# A nanobody against a cyanobacterial sulfur carrier

A leucine in a surface loop is the landmark of this site, with side chains from all three CDR loops of the starting nanobody gathered around it. It belongs to the target, the molybdopterin synthase sulfur carrier subunit from Cyanophyceae. All structures and outcomes here are computed rather than measured, and each effect reflects how favorable a predicted interface looks.

Target sequence: MPEPISITVKLFAIYQEAYGQPEVQWQFSEGATVGAVRDRALAEHPKLEAWRDRTRLGLNLQFVADDTPLKDGDEVVLIPPVSGG

Starting nanobody: QVKLQESGGGLVQPGGSLRLSCASSVPVSSLFGVGWYRQAPGKQRELVAGITNEGRTFYADSVKGRFTISRDDAKNTVFLQMNSLTTEDTAVYYCNALVINDYGGAQYWGQGTQVTVSS

Backbone model:
């Protein structure tokens, strides 16, 4: 009986606009990866699909690969592409 | 532009303590988060500890219970208190600021400060 893990998801730009708030608290099955967070956002808001390939994933202040495992209490950020600086 | 200045590194005996400081040219409350990274010779740079603008903290497993990250908004400074140091903590420690907004994300790095743990 795997227990669900609880993830804080920080939302910016088009993701924040779609959800109407800067942050959501989501649960996933144990063993889920960071990419599942983006997948869920796109499944819940299909208009966001255009952003899939341009969204970077932050995990606990670090840019990571999609297949990086999540742990209970992790913070994930859906990051739109860099505008340059 | 965010400019970061690390200080507090040095030589310390095993079991000792050091406190690193990262002074920011902008209010630390305006940064999405600040992280301390370290790089030992021949290894990749790794995140050691981080703190968000909302005060949430993150630690690498190798330092949990020994290191504490904190910030002082009035001084625009983030600290890393390092206790119970071992030779495996020897590295250059870098401060990193993460800025995330509606236009994307950017990282800014300090110059690094050397920490050497040796008897």
């Amino acid at each position: 009986m795997p227990e669900p893990i609880s993830i804080t998801v920080k939302l910016f730009a088009i993701y924040q606009e779609a959800y109407g708030q800067p942050e959501v608290q989501w649960q996933f099955s144990e063993g889920a990866t960071v990419g599942a967070v983006r997948d869920r956002a796109l499944a819940e808001h299909p208009k966001l699909e255009a952003w899939r390939d341009r969204t970077r994933l932050g995990l606990n202040l670090q840019f990571v690969a999609d297949d990086t495992p999540l742990k209970d209490g992790d913070e994930v950020v859906l990051i739109p592409p860099v505008s340059g600086g | 532009q965010v400019k970061l200045q690390e200080s507090g590194g040095g030589l310390v005996q095993p079991g000792g303590s050091l406190r690193l400081s990262c002074a920011s040219s902008v209010p630390v409350s305006s940064l999405f988060g600040v992280g301390w990274y370290r790089q030992a010779p021949g290894k990749q740079r790794e995140l050691v500890a981080g703190i968000t603008n909302e005060g949430r903290t993150f630690y690498a497993d190798s330092v949990k219970g020994r290191f504490t990250i904190s910030r002082d908004d009035a001084k625009n400074t983030v600290f890393l208190q390092m206790n119970s140091l071992t030779t495996e903590d020897t590295a250059v420690y870098y401060c990193n600021a993460l800025v995330i907004n509606d236009y994307g994300g950017a990282q800014y790095w300090g110059q690094g400060t050397q920490v050497t743990v040796s008897s």

Numbering runs sequentially along each chain, without an antibody scheme. Each round makes one or more swaps in the best design so far and is compared with it.

The leucine is the target's L61, contacted by the binder's F32, T52, F58 and L98. The target's F12, F63, V77 and I79 add more nonpolar surface, while its K10 and E75 form salt bridges with the binder's E54 and R56, respectively.

## The nonpolar face and the loops over it

Q: What does F32L+G104V do, with one swap in CDR1 and one in CDR3?

A: The modelled interaction gets weaker. F32 lies against the target's K10, F12, L61 and V77, but leucine keeps only F12 and V77. V104 settles against the target's I79, P80 and P81, while the binder's I100 loses V77 and its D102 loses a hydrogen bond to the A13 backbone. The missing ring is a plausible cause, though the swaps are not separated.

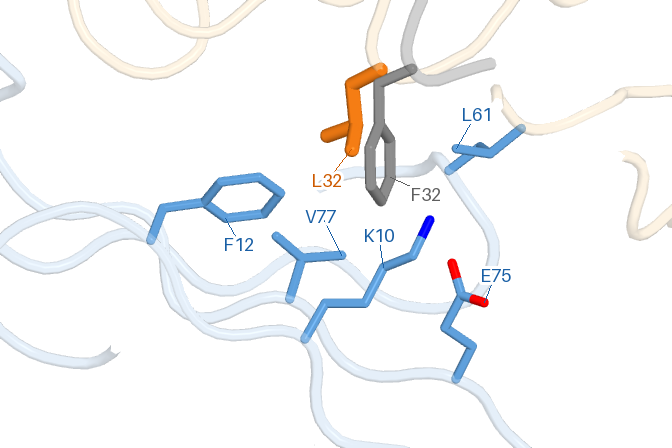
F32L near the target's K10, F12, L61, E75 and V77, with the old side chain gray, the new one orange and target residues blue. These views use one predicted model apiece and draw its polar contacts as dashes; the discussion ignores those that don't recur across predictions.

Q: How does I100E, in CDR3, fare?

A: It ranks far lower. Isoleucine rests on the target's F12, V77 and I79, and with glutamate no reliable complex is predicted. Burying a charge among these nonpolar groups probably costs too much.

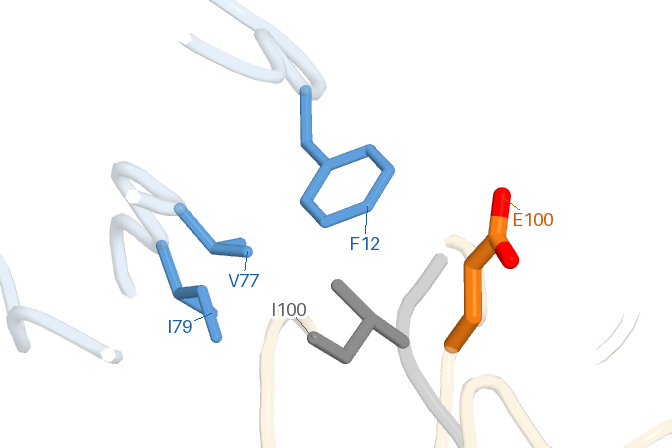
I100E with the target's F12, V77 and I79.

Q: What comes of G33N+I51L, in CDR1 and CDR2?

A: The design badly underperforms in silico. Both original residues only graze the target's L61, yet the variant has no dependable binding mode. Those faint contacts do not explain the loss, though a side chain at 33 might crowd the interface or bend the loop.

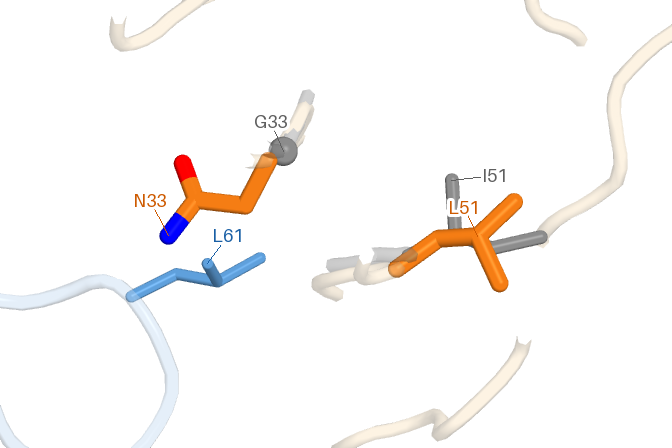
G33N+I51L laid onto the earlier design's pose, beside the target's L61.

Q: Does I51V+Y103R, in CDR2 and CDR3, change the picture?

A: The ranking stays about level, so the starting design remains. V51 brushes the target's L61 as isoleucine does. Y103 makes a backbone-to-backbone hydrogen bond with the target's S83, which R103 keeps while also bonding to V82; the binder's D102 loses its bond to A13. Backbone bonding may explain why such a different side chain fits at 103.

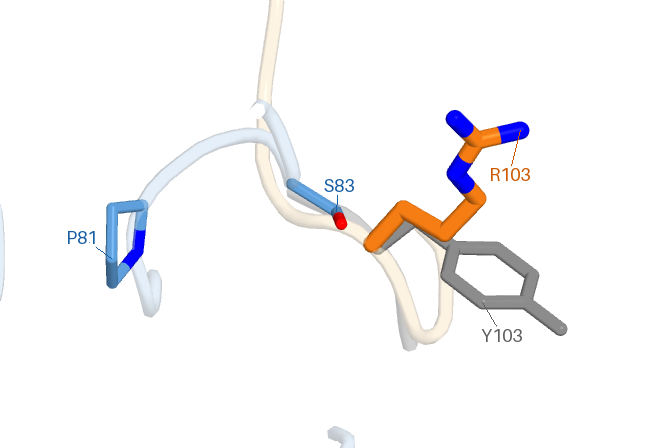
Y103R with the target's P81 and S83.

Q: What follows from F58A+I100V, in CDR2 and CDR3?

A: This is expected to be a much weaker binder. F58 covers the target's N60, L61 and E75, and I100 covers F12, V77 and I79. With both shortened, the prediction finds no convincing placement. Lost nonpolar burial is a likely reason, but neither swap can be blamed alone.

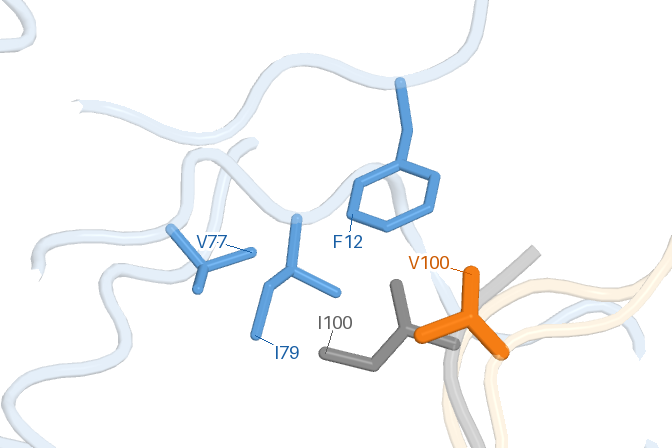
I100V, from the variant laid onto the earlier design's pose, with the target's F12, V77 and I79.

Q: How about F32Y+G105L, in CDR1 and CDR3?

A: The modelled interaction gets stronger, and this becomes the best design so far. Y32 retains the target's K10, L61 and V77, lets go of F12 and adds a hydrogen bond to E75. Position 105 trades a backbone hydrogen bond with the target's R56 for packing against F63 and I79, while the binder's Q107 leaves F63. The new hydroxyl and the added nonpolar cover could each contribute.

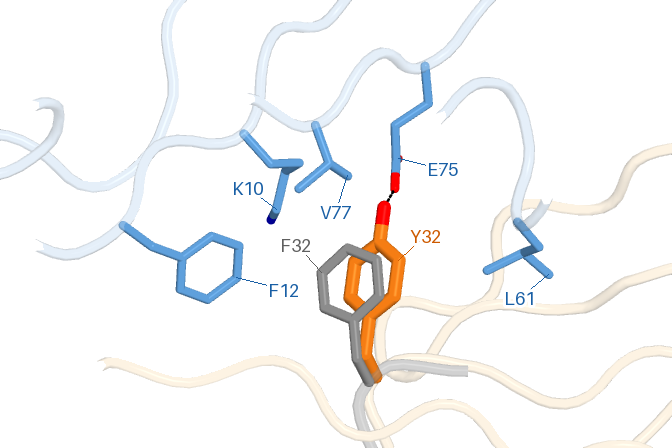
F32Y with the target's K10, F12, L61, E75 and V77.

## The charged edge and the target's tail

Q: What is the effect of E54V+G104F, in CDR2 and CDR3?

A: The design performs about the same in silico and is not kept. E54 pairs with the target's K10 but also sits near the like-charged E23, whereas valine has no lasting contact. F104, like glycine, only skims the target's V82, and the binder's I100 loses V77. Perhaps repulsion offsets the salt bridge, or the two swaps offset each other.

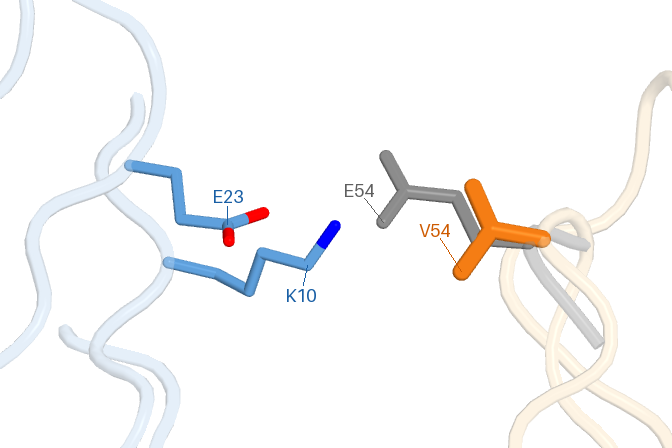
E54V with the target's K10 and E23.

Q: And G104L alone?

A: It ranks higher and is carried forward. Leucine makes only glancing contact with the target's V82, as glycine does, but the binder's D102 now rests against A13. Direct contact hardly explains the gain, so a change in CDR3 shape is one possibility.

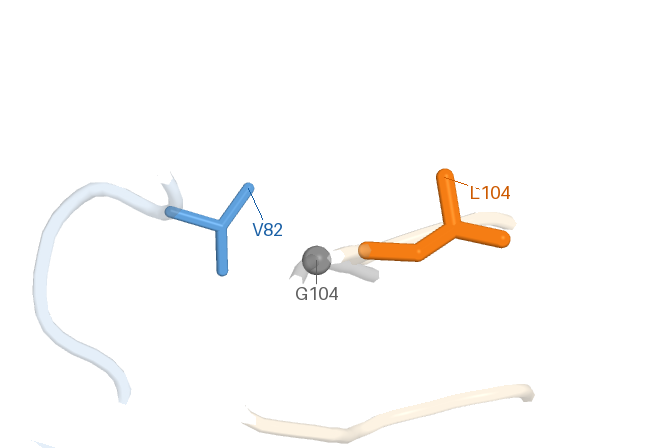
G104L beside the target's V82.

## Around L61 and along CDR3

Q: What does Y32L+G33L do in CDR1?

A: It is expected to be a far weaker binder. The tyrosine that meets the target's K10, L61 and V77 and bonds to E75 is gone, as is the glycine next to L61, and no trustworthy complex emerges. Either the lost ring or the added bulk at 33 could be responsible.

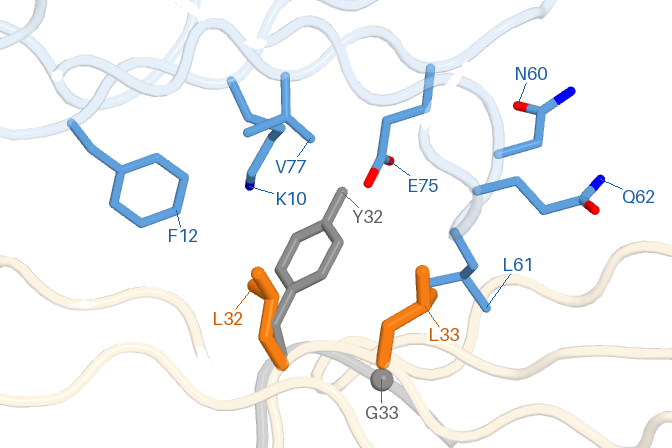
Y32L+G33L laid onto the earlier design's pose, with the target's K10, F12, N60, L61, Q62, E75 and V77.

Q: Where does Y32N+Y103N, in CDR1 and CDR3, land?

A: It ranks much lower. N32 merely grazes the target's F12 and L61, giving up tyrosine's packing and its bond to E75, and the binder's L98 also loses L61. Position 103 only brushes the target's V82 and S83 before and after, which makes 32 the likelier cause.

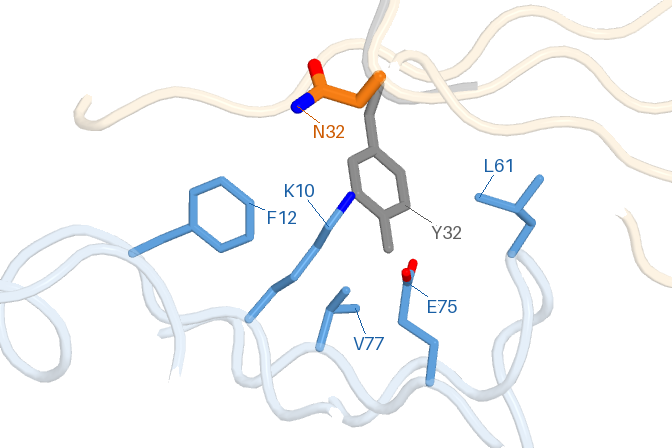
Y32N with the target's K10, F12, L61, E75 and V77.

Q: What happens with Y103Q by itself?

A: The modelled interaction is essentially unchanged, and tyrosine stays. Its light contact with the target's V82 and S83 extends to G84 and G85 with glutamine. The ring seems to add little beside this glycine-rich tail.

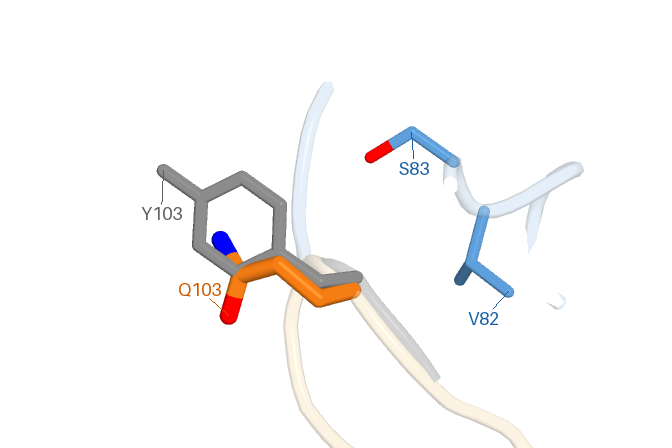
Y103Q with the target's V82 and S83.

Q: How does Y103T compare?

A: It ranks about even and is set aside. Threonine skims the target's V82 and S83, as tyrosine does, and also G85. With so little packing here, a short polar side chain apparently serves as well.

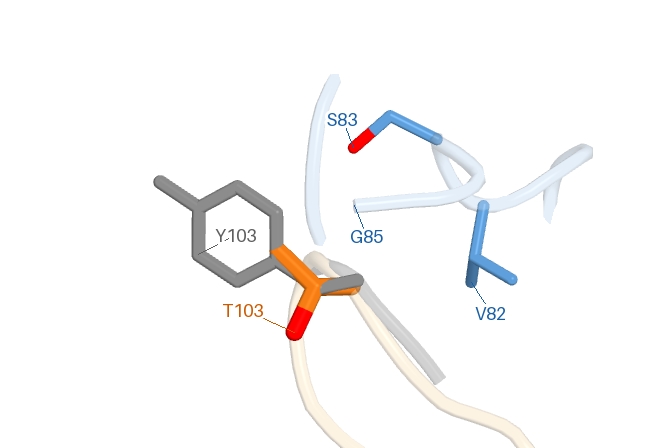
Y103T with the target's V82, S83 and G85.

Q: What about G33Y+L98H, in CDR1 and CDR3?

A: The pair underperforms heavily in silico. L98 lies against the target's L61 and F63, with G33 at the edge of L61, and the variant has no reliable pose. Histidine may be too polar for that patch, or tyrosine too large for glycine's place.

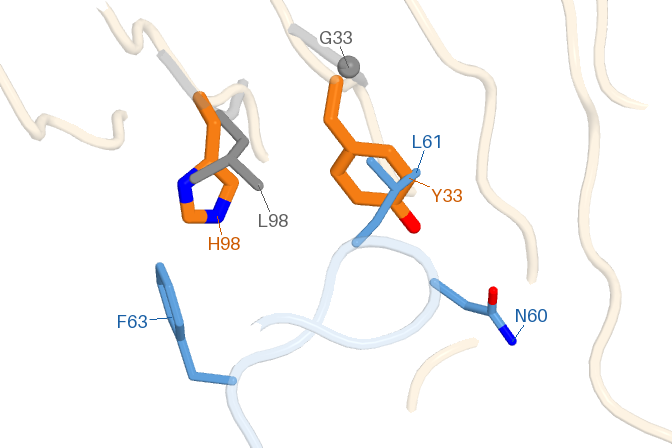
G33Y+L98H laid onto the earlier design's pose, with the target's N60, L61 and F63.

Q: How does I51Y+Y103F, in CDR2 and CDR3, turn out?

A: The modelled interaction gets weaker. Position 51 still grazes the target's L61, and 103 its V82 and S83, so the contacts offer no explanation. Since 103 accepts glutamine and threonine, a bulky ring at 51 disturbing CDR2 is a reasonable but unproven suspect.

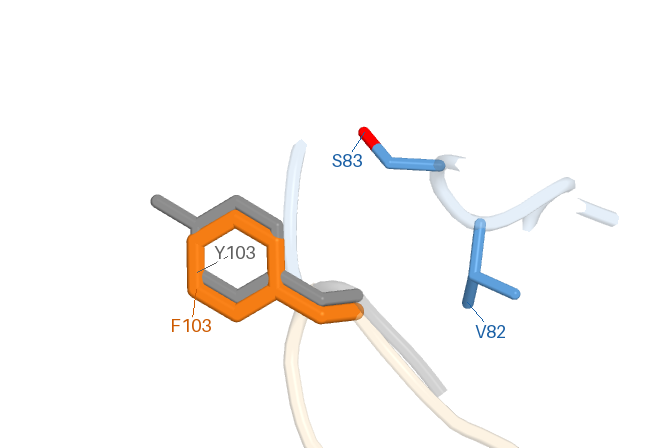
Y103F with the target's V82 and S83.

Q: What does I100F+N101F do in CDR3?

A: It ranks far lower. I100 meets the target's F12 and I79, but F100 keeps only F12, and F101 loses asparagine's faint contact with F12 and V82. The binder's Y103 gains F12 and A13 and its L104 gains V82, while Y32 loses K10, L98 loses F63 and D102 loses its bond to A13. The added rings appear to push the loop out of its fit.

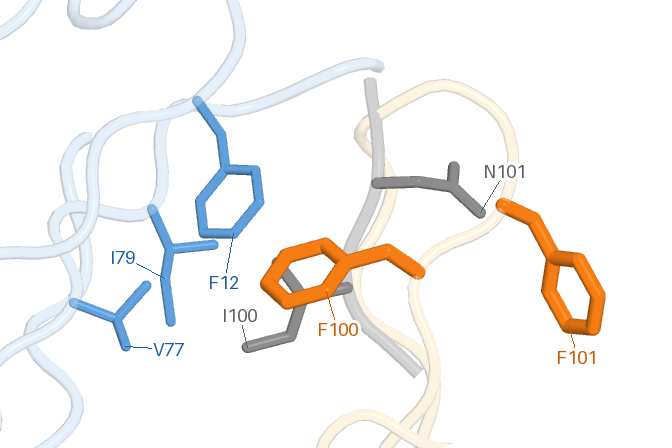
I100F+N101F with the target's F12, V77 and I79.

Q: What is the result of Y32P, in CDR1?

A: A much weaker binder is predicted. Tyrosine's packing on the target's K10, L61 and V77 and its bond to E75 give way to no credible complex at all. Proline lacks that reach and constrains the backbone, and either could matter. This lone swap shows that position 32 is sensitive in its own right.

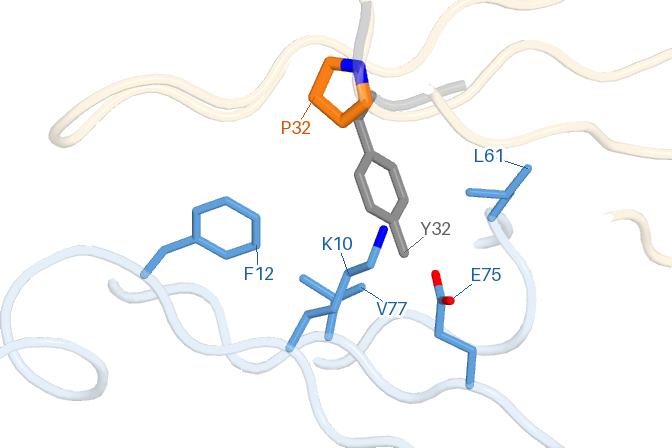
Y32P laid among the target's K10, F12, L61, E75 and V77.

Q: How does L104K+L105V, in CDR3, fare?

A: It outperforms the best design so far in silico, and both swaps are kept. V105 holds leucine's contacts with the target's F63 and I79 and adds its R56 and V82, while K104 still only brushes V82. The binder's Y32 regains F12, and its D102 stops packing against A13. The compact valine may seat the loop better, though lysine's share is unknown.

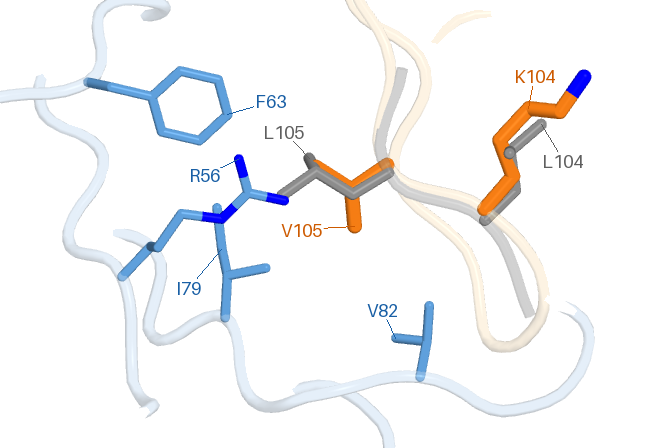
L104K+L105V with the target's R56, F63, I79 and V82.

## The whole interface

The overall best design carries F32Y+G104K+G105V relative to the start. It ranks far higher than the starting nanobody, and its predicted interface is moderately confident.

Final sequence: QVKLQESGGGLVQPGGSLRLSCASSVPVSSLYGVGWYRQAPGKQRELVAGITNEGRTFYADSVKGRFTISRDDAKNTVFLQMNSLTTEDTAVYYCNALVINDYKVAQYWGQGTQVTVSS

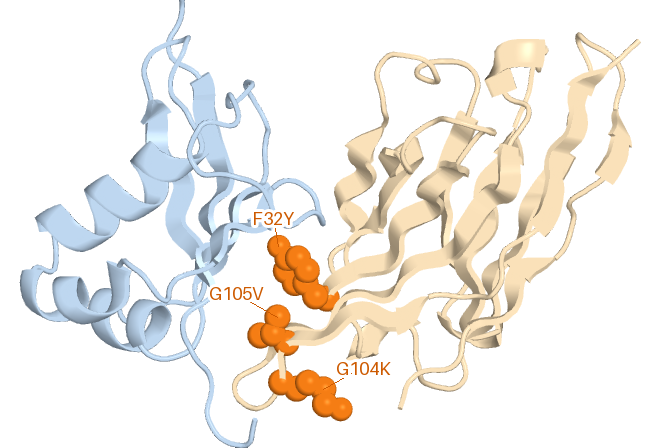
The final complex, with the target pale blue, the binder pale orange and side chains that differ from the start as orange spheres.

The predictions favor a binder that covers the target's F12, L61, F63, V77 and I79 with closely fitting side chains. Binder position 32 does best with an aromatic ring, and the top design uses tyrosine, which also bonds to the target's E75. Position 100 favors isoleucine, and 105 suits a nonpolar side chain such as valine against F63 and I79. F58 and L98 look worth keeping around the target's L61, although both were changed only in pairs.

At the rim, the binder's R56 pairs with E75 and its D102 bonds to the A13 backbone, though neither was varied. Its E54 salt bridge to K10 may be dispensable. Position 103 accepts varied side chains, and 104 takes leucine or lysine with little direct contact.

The predictions argue against a charge at 100 and against non-aromatic residues at 32. On the less certain evidence of paired swaps, they also disfavor replacing G33, trimming 58 and 100, placing histidine at 98, and adding large rings at 51, 100 or 101.